# Recognition of ycf53 by an antibody Fv

The target was the uncharacterized protein ycf53 from Cyanidium caldarium: MNRIRFISLILNLDSCDSNIQEYSRLAYVHDLNKLMDENFVSLLLIILKLAKNSKRLQPTYHNVYLFNLLKSYALSEIDGYVLGHFSRGFVNTLMHYKNAQYETLESLLSANNFFEANKFTQQILLELAGEQSKQRNWMYFTDVHSINHQSVSDLNHLWELYSQGNFGFSIQKRIWISVNKNWKKFWKKIGWINSNSKWLKYPGEFMWAVNAPPGHLPLFNQLRGVYVLEFIFDYYL

The starting Fv, numbered sequentially along each chain, was: VH: QVQLVQSGAEVKKPGASVKVSCETSGYTFTVYGISWVRQAPGHGLEWMGQISAWFGNTNYAQKLQGRVTMTTDTSTSTAYMELRSLRSDDTAVYYCARDDWLSENDFDYWGQGTLVTVSS VL: DIQMTQSPSSVSASVGDRVTITCRASQGISSVLAWFQHKPGKAPKLLIYSASSLQSGVPSRFSGSGSGTDFTLTISSLQPEDFATYYCQQYRRYPLTFGQGTRLEIK

Folding the sequences together gives this model.
């Protein structure tokens, strides 16, 4: 992948070449890191500024990763631009999410703090399900009906984007369907149970990194039955 | 008020079995699991295994695999631990404790303990 | 299996003393460690989880620290009700394992 192709991916403008648009997220990360130098960082920042000003920028796996990579250089120009234009977070700013808690979730995901992002996601879901679920610290099966559809969609979108398409309820749903909605096969495929069909020990046996099995995160406690997660899959995604 | 109340002390001969009960109250039984921990005289605490109340899934310590069976009865909110082929070194106080799959502060509530004595 | 080794095996102390108990894991467990208090004839009681988080209802004189393989439990000012055996426990992975215990006795 050359520098021109990466610019096209950032801008999401290469609709005429589907092979570039389907470029593997692992190959993208590898090739982008090879191409980065001070001059290319400066060029990418200029292009990001132009794309934002044109209001054509949509969050993608590629430009979320690029934005985080640019921030990691900690240059004063980059830090100043981020503070001035993306103080709510990259995705929150571009999508105009209304729930202020999603700014905190995005901050955790952008820092690759998947452990805290997972815990915060559980807190958000309990609060969305209502005061009784929040006070109990778990969601009763009827409480899930109170959750706003858009809130679940926005929550899932953040997880997808900051995991390069590896995590989120939507990814879990896809895997669940691929195993004909068989819960034991699903749990094994996403890595919640081991090869002996035993639940992994929280938190230490889980993988808190993007290289975890597809659909591994966010966690959802299954010891209370499958109804809530099944309802999320069937009706909110 | 969460409570775990265990069955009374038992005296058994080598080769026999024992089944200890743990009756729970003050919380929704099916949304948590139960772990079993024992302490032999002069020794520390030893985790034996756990069971989820909803699915009945178990995870046993490998040294006890094949000799231990953990079960639940949701209608009475009671967990059971059965240890078979008893030996003298199984003499211990047996505890139940509440756990959860996705919790950092497990074993927040314990039963009072059940002394099981294995003697010839 | 992850072995947990406590030190000392016992300690004699007076009311008001500061007591420190150590625990070493045979392999790295990050901060996935709990401390329990156990008195004769009573159930064990959770004091500390996640190496340093104080369980609800536990007095603030108890504190925990450490990460990786080396952990400590500290009682800042010993009270008469604190004489017990103390256990560390790793919950990084199954099987869950405890230290051999530290017996705290009144002088």
């Amino acid at each position: 992948m050359n520098r021109i192709r990466f610019i096209s991916l950032i801008l999401n403008l290469d609709s005429c070449d589907s092979n570039i648009q389907e470029y593997s997220r692992l190959a993208y990360v590898h090739d982008l890191n090879k191409l980065m130098d001070e001059n290319f960082v400066s060029l990418l920042l200029i292009i990001l500024k132009l794309a934002k000003n044109s209001k054509r920028l949509q969050p993608t796996y590629h430009n979320v990763y690029l934005f985080n990579l640019l921030k990691s250089y900690a240059l004063s120009e980059i830090d100043g631009y981020v503070l001035g234009h993306f103080s709510r977070g990259f995705v929150n700013t571009l999508m105009h999410y209304k729930n202020a808690q999603y700014e905190t979730l995005e901050s955790l995901l952008s820092a690759n703090n998947f452990f805290e992002a997972n815990k915060f996601t559980q807190q958000i879901l309990l609060e969305l399900a209502g005061e009784q679920s929040k006070q109990r610290n778990w969601m009763y099966f009827t409480d899930v009906h109170s959750i706003n559809h858009q809130s679940v969609s926005d929550l899932n979108h953040l997880w997808e984007l900051y995991s390069q398409g590896n995590f989120g309820f939507s990814i879990q749903k896809r895997i669940w369907i691929s195993v004909n909605k068989n819960w034991k096969k699903f749990w094994k495929k996403i890595g919640w149970i081991n090869s002996n069909s035993k639940w992994l020990k929280y938190p230490g046996e889980f993988m808190w990194a993007v290289n975890a099995p597809p659909g591994h995160l966010p966690l959802f406690n299954q010891l209370r039955g499958v109804y809530v997660l099944e309802f999320i899959f069937d009706y909110y995604l | 008020q969460v409570q775990l109340v265990q069955s009374g002390a038992e005296v058994k001969k080598p080769g026999a079995s024992v089944k200890v009960s743990c009756e729970t109250s003050g919380y929704t039984f099916t949304v948590y699991g139960i772990s079993w921990v024992r302490q032999a005289p002069g020794h520390g605490l030893e985790w034996m295994g756990q069971i989820s109340a909803w699915f009945g899934n178990t995870n046993y310590a490998q040294k006890l695999q094949g000799r231990v069976t953990m079960t639940t009865d949701t209608s009475t909110s009671t967990a059971y631990m059965e240890l078979r082929s008893l030996r003298s070194d199984d003499t211990a106080v047996y505890y139940c404790a509440r756990d959860d799959w996705l919790s950092e502060n497990d074993f927040d509530y314990w039963g009072q303990g059940t002394l099981v004595t294995v003697s010839s | 299996d992850i072995q947990m080794t406590q030190s000392p095996s016992s300690v004699s102390a007076s009311v008001g003393d500061r007591v420190t108990i150590t625990c070493r894991a045979s392999q790295g467990i990050s901060s996935v460690l709990a401390w329990f208090q156990h008195k004769p004839g009573k159930a064990p009681k959770l004091l500390i989880y996640s190496a340093s988080s104080l369980q609800s209802g536990v007095p603030s004189r108890f504190s925990g620290s450490g990460s990786g393989t080396d952990f400590t439990l500290t009682i800042s000012s010993l009270q008469p009700e604190d004489f017990a055996t103390y256990y560390c426990q790793q919950y990084r992975r199954y099987p869950l394992t405890f230290g051999q215990g530290t017996r705290l006795e009144i002088k």

Every structure and every verdict on binding came from a computed prediction, and none was measured.

## CDR-H3 and the target loop around Asn221

The first trial put phenylalanine in place of VH Leu102, which lay against Tyr202, Leu219, Phe220 and Asn221 of the target. The mutation was predicted to be strongly deleterious, and the starting Fv remained the reference, the best design so far. No reliable model of the complex emerged, so there were no new contacts to interpret. The closely surrounded leucine may have occupied a space too confined for a larger, flat ring.

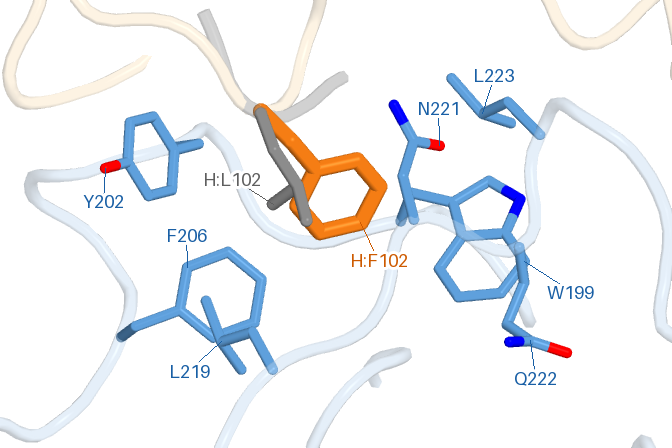
Phenylalanine (orange) in place of VH Leu102 (gray), with target residues in blue, including Tyr202, Leu219 and Asn221. Dashes in these pictures mark polar contacts in a single prediction; some don't hold up in repeat predictions, and the text doesn't count them.

Next came histidine in place of VH Asp100, whose carboxylate formed a hydrogen bond with target Asn221 and a salt bridge with target Arg224. This too was predicted to be strongly deleterious. The Fv could not be placed on the target with any certainty. Histidine removed the negative charge and introduced a bulky ring, and this trial alone could not separate the two effects.

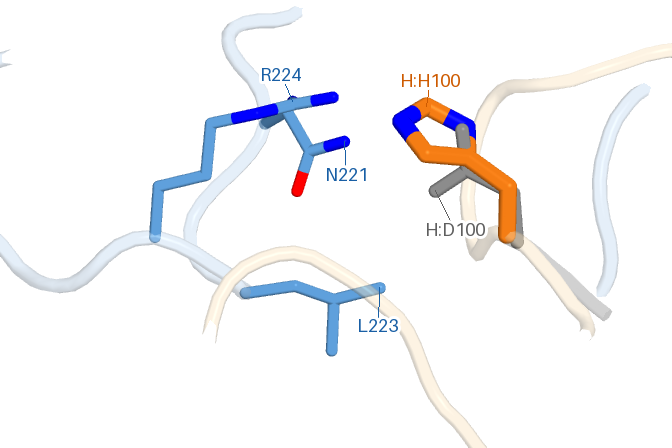
Histidine in place of VH Asp100, shown with target Asn221, Leu223 and Arg224.

## CDR-L3 at target Gly204 and CDR-H2 at target Leu223

On the light chain, glutamate was tried in place of VL Arg92, which rested against target Gly204. The prediction was strongly deleterious relative to the reference, and the modelled binding mode was unreliable. The arginine had formed no salt bridge with the target, so its contacts did not explain why reversing the charge cost so much.

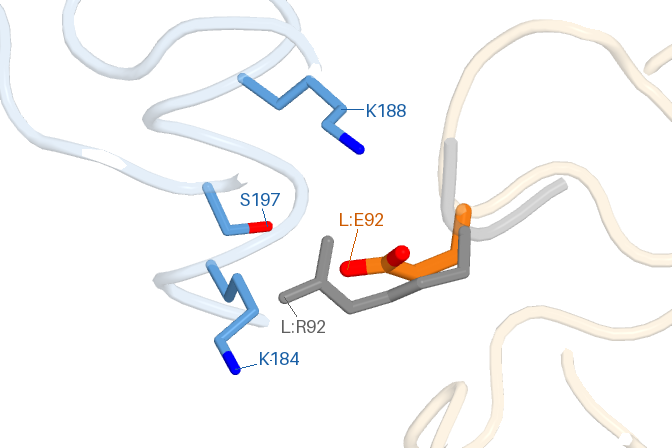
Glutamate in place of VL Arg92, with the earlier Fv superimposed on the new pose and target Lys184, Lys188 and Ser197 drawn.

The following trial put leucine in place of the same VL Arg92, again altering the contact with target Gly204. Leucine was likewise predicted to be strongly deleterious and gave no trustworthy arrangement of the partners. A branched, wholly nonpolar side chain may have been a poor neighbour for the exposed backbone around a glycine.

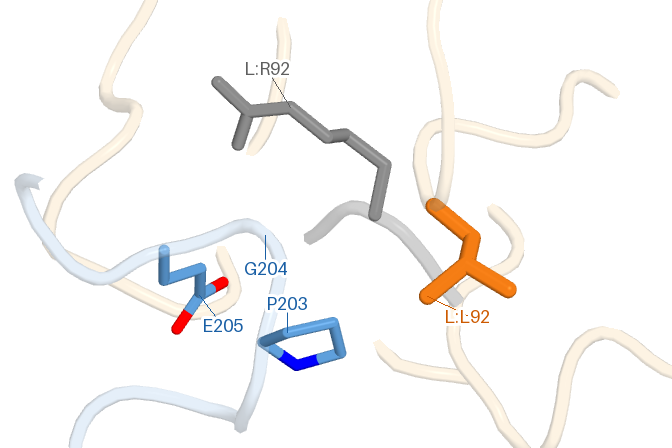
Leucine in place of VL Arg92, shown with target Pro203, Gly204 and Glu205.

In CDR-H2, lysine was introduced in place of VH Ser52, a small residue that only grazed target Leu223. The effect was predicted to be strongly deleterious. With no dependable structure, the cause could only be inferred: a long, charged side chain probably found neither room nor a counter-charge beside the target's leucine.

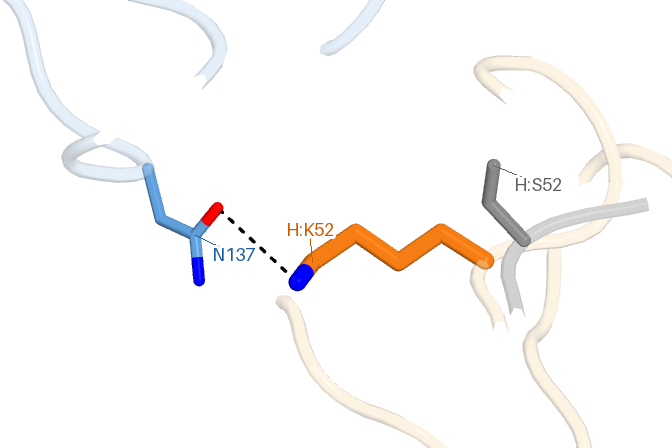
Lysine in place of VH Ser52, with the earlier Fv superimposed on the new pose and target Asn137 drawn.

Tyrosine was then tried in place of VL Arg92, the neighbour of target Gly204. This mutation was predicted to be beneficial, and the variant became the reference. The tyrosine lay against both Pro203 and Gly204 of the target, and its backbone formed a hydrogen bond with that of Gly204. Elsewhere, VL Tyr91 lost contact with target Pro203, and VH Trp101 with target Gln222. Aromatic rings often sit well against proline, but the gain may have owed more to a loop conformation that let the two backbones pair.

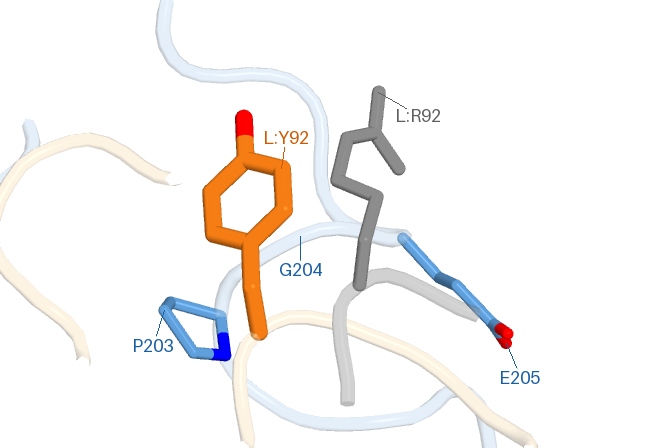
Tyrosine in place of VL Arg92, shown with target Pro203, Gly204 and Glu205.

## CDR-H2 and the surface around target Trp199

With VL Tyr92 carried forward, the next trial put serine in place of VH Asn57, which leaned on target Trp199. Serine was predicted to be deleterious, though with some doubt, and was not kept. It only brushed target Ser197, Lys198 and Trp199. New hydrogen bonds joined VH Thr58 to target Lys198 and the backbone of VH Trp101 to that of target Tyr202, while VH Leu102 reached target Trp199. However, VH Trp54 and VH Phe55 both drew away from target Leu223, and the former also from target Arg224. The shorter side chain may have left CDR-H2 less well supported.

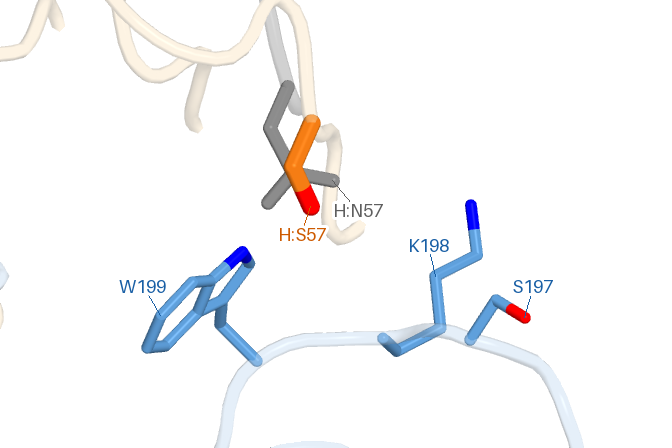
Serine in place of VH Asn57, shown with target Ser197, Lys198 and Trp199.

Aspartate in place of VH Asn57 offered target Trp199 a side chain of nearly the original shape, now negatively charged. Predicted to be beneficial, it joined VL Tyr92 in the reference. The aspartate stayed against Trp199 and added a hydrogen bond to it, although VL Tyr92 lost its contact with target Pro203 in this model. A carboxylate is a good acceptor for the indole NH of tryptophan, so the likely advantage was a better polar interaction with no loss of reach.

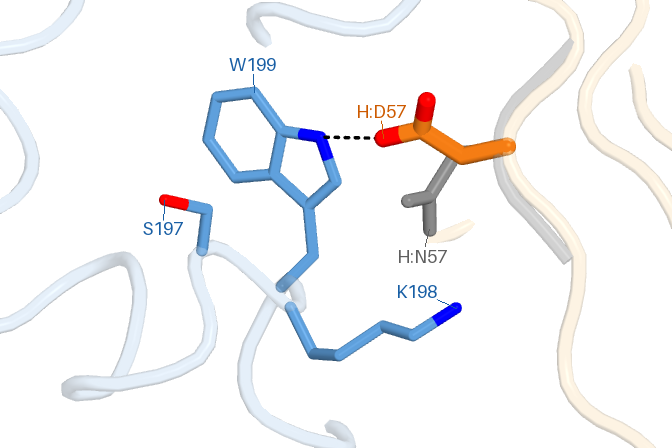
Aspartate in place of VH Asn57, shown with target Ser197, Lys198 and Trp199.

Lysine was next put in place of VH Gln50, which had no persistent contact with the target. The mutation was predicted to be deleterious, and the reference stood. Lysine found no steady partner either, but contacts shifted elsewhere. VH Phe55 met target Gln222 and Gly225, and VH Asp106 formed a salt bridge with target Lys201. Meanwhile VH Trp101 lost target Trp192, VH Leu102 lost target Phe220, and VL Tyr91 lost its backbone hydrogen bond to target Lys201. The lysine may have disturbed the seating of CDR-H3 while contributing no contact of its own.

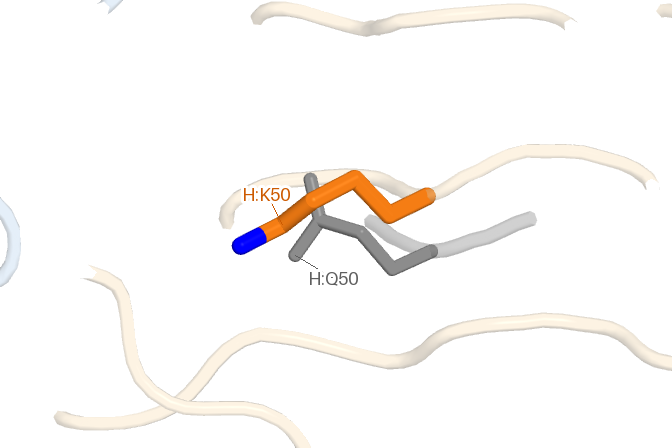
Lysine in place of VH Gln50, with no target residue near enough to be drawn.

Another trial set arginine in place of the same unengaged VH Gln50. Here the prediction was neutral, and glutamine was retained. Arginine just reached target Leu223. Hydrogen bonds appeared from VH Thr58 to target Lys198 and from the VL Tyr94 backbone to target Glu205, and VL Tyr92 regained target Pro203, while VH Glu104 no longer pressed against target Lys119. These shifts apparently balanced, which suggested that positive charge alone did not account for the lysine result.

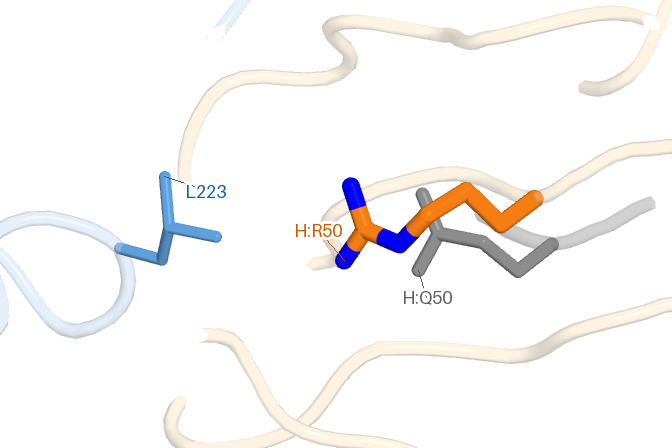
Arginine in place of VH Gln50, shown with target Leu223.

Tryptophan in place of VH Gln50 brought a large aromatic ring to this position. It was predicted to be beneficial and entered the reference alongside VH Asp57 and VL Tyr92. The indole lay against both Trp199 and Leu223 of the target, and the VL Tyr94 backbone gained a hydrogen bond to target Glu205. The broad ring probably filled a space between two hydrophobic side chains that glutamine, lysine and arginine had left largely open.

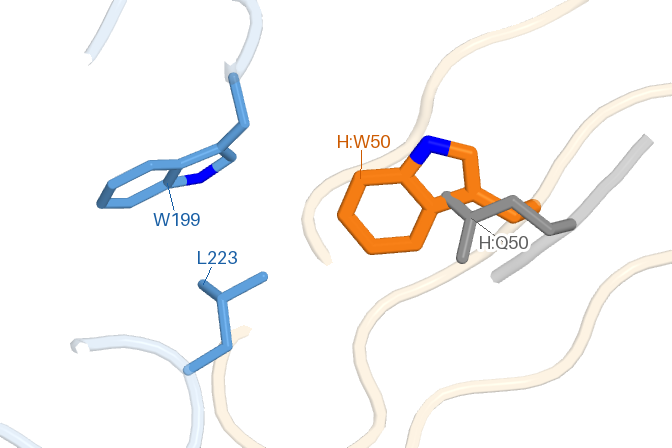
Tryptophan in place of VH Gln50, shown with target Trp199 and Leu223.

## Contacts with target Gly204, Trp187 and Arg224

Threonine was tried in place of VL Tyr92, which in this reference touched target Pro203 and Gly204 and paired with the Gly204 backbone. The exchange was predicted to be neutral, so tyrosine stayed. Threonine gave up the ring's packing, and VL Arg93 ceased to rest on target Gly204. The backbone pairing survived, however, and the threonine hydroxyl added its own hydrogen bond to the Gly204 backbone. An aromatic ring therefore seemed dispensable when a polar contact could stand in for it.

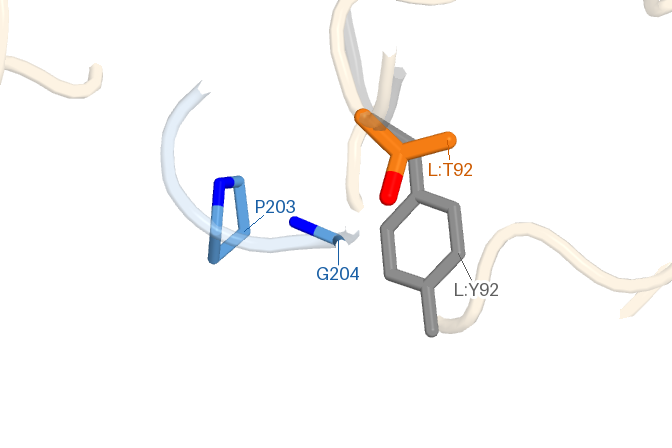
Threonine in place of VL Tyr92, shown with target Pro203 and Gly204.

Valine was then put in place of VH Phe55, whose ring touched target Trp187 and Leu223. The predicted effect was slightly deleterious, leaving the reference unchanged. Valine kept Leu223 but fell short of Trp187. VH Trp54 also lost target Leu223 and Gly225, and VL Arg93 lost its hydrogen bond to the target Gly204 backbone, while VH Thr28 gained a contact with target Trp138. The smaller hydrophobic residue seemed to do part of the ring's work, which would explain the modest cost.

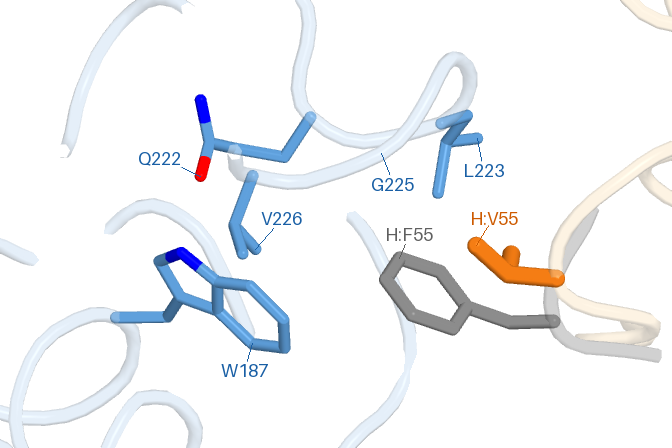
Valine in place of VH Phe55, shown with target residues including Trp187, Leu223 and Gly225.

Glutamine in place of VH Asp100 changed the partner of target Asn221 and Arg224 to an uncharged amide. This was predicted to be neutral, and aspartate was retained. Glutamine formed a hydrogen bond with Arg224 instead of the salt bridge. The VH Trp101 backbone gained a hydrogen bond to target Asn221 and VH Leu102 reached target Phe206, while VH Trp50 lost target Trp199. Charge thus appeared inessential here. The earlier histidine result more likely reflected shape or hydrogen-bond geometry, although the two trials had different references.

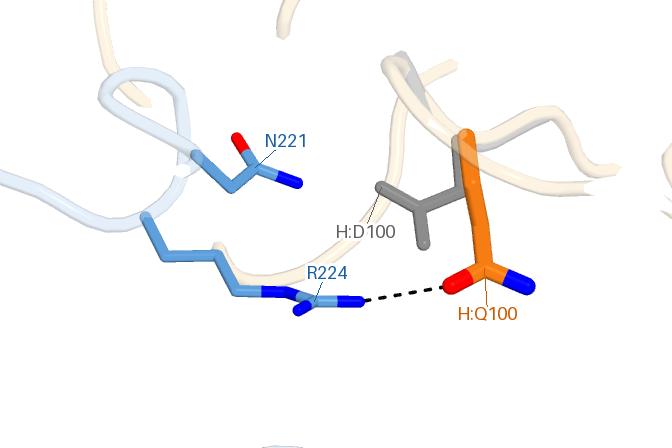
Glutamine in place of VH Asp100, shown with target Asn221 and Arg224.

## The interface as a whole

The best design overall carried VH Trp50, VH Asp57 and VL Tyr92. Its interface was modelled with confidence, and together the three mutations were predicted to be strongly beneficial relative to the starting Fv.

Its sequence was: VH: QVQLVQSGAEVKKPGASVKVSCETSGYTFTVYGISWVRQAPGHGLEWMGWISAWFGDTNYAQKLQGRVTMTTDTSTSTAYMELRSLRSDDTAVYYCARDDWLSENDFDYWGQGTLVTVSS VL: DIQMTQSPSSVSASVGDRVTITCRASQGISSVLAWFQHKPGKAPKLLIYSASSLQSGVPSRFSGSGSGTDFTLTISSLQPEDFATYYCQQYYRYPLTFGQGTRLEIK

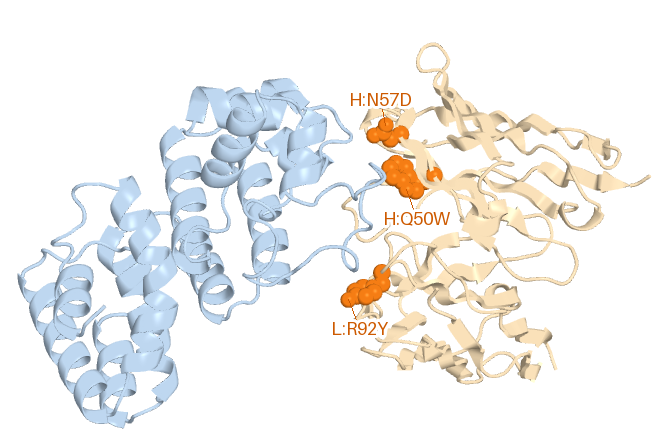
The whole final complex, with ycf53 in pale blue, the Fv in pale orange, and the side chains of VH Trp50, VH Asp57 and VL Tyr92 as orange spheres.

The predictions favored a binder that covered the hydrophobic surface around target Trp199 and Leu223. VH Trp101, which was never varied, touched both, along with target Trp192 and Phe206. Around it, the preferred residues were a broad aromatic at VH 50, an acceptor long enough to reach target Trp199 at VH 57, leucine at VH 102 and, by a slight margin, a ring reaching target Trp187 at VH 55.

Among the polar contacts, the predictions favored a hydrogen-bonding partner for target Arg224 at VH 100, either aspartate or glutamine, and a residue at VL 92 that allowed backbone pairing with target Gly204, either tyrosine or threonine. They weighed most heavily against phenylalanine at VH 102, histidine at VH 100, lysine at VH 52, and glutamate or leucine at VL 92. Lysine at VH 50, and probably serine at VH 57, were also disfavored. In the heavy chain, added bulk was predicted to help where a ring could reach uncovered hydrophobic surface, and to hurt where a smaller residue already met the target.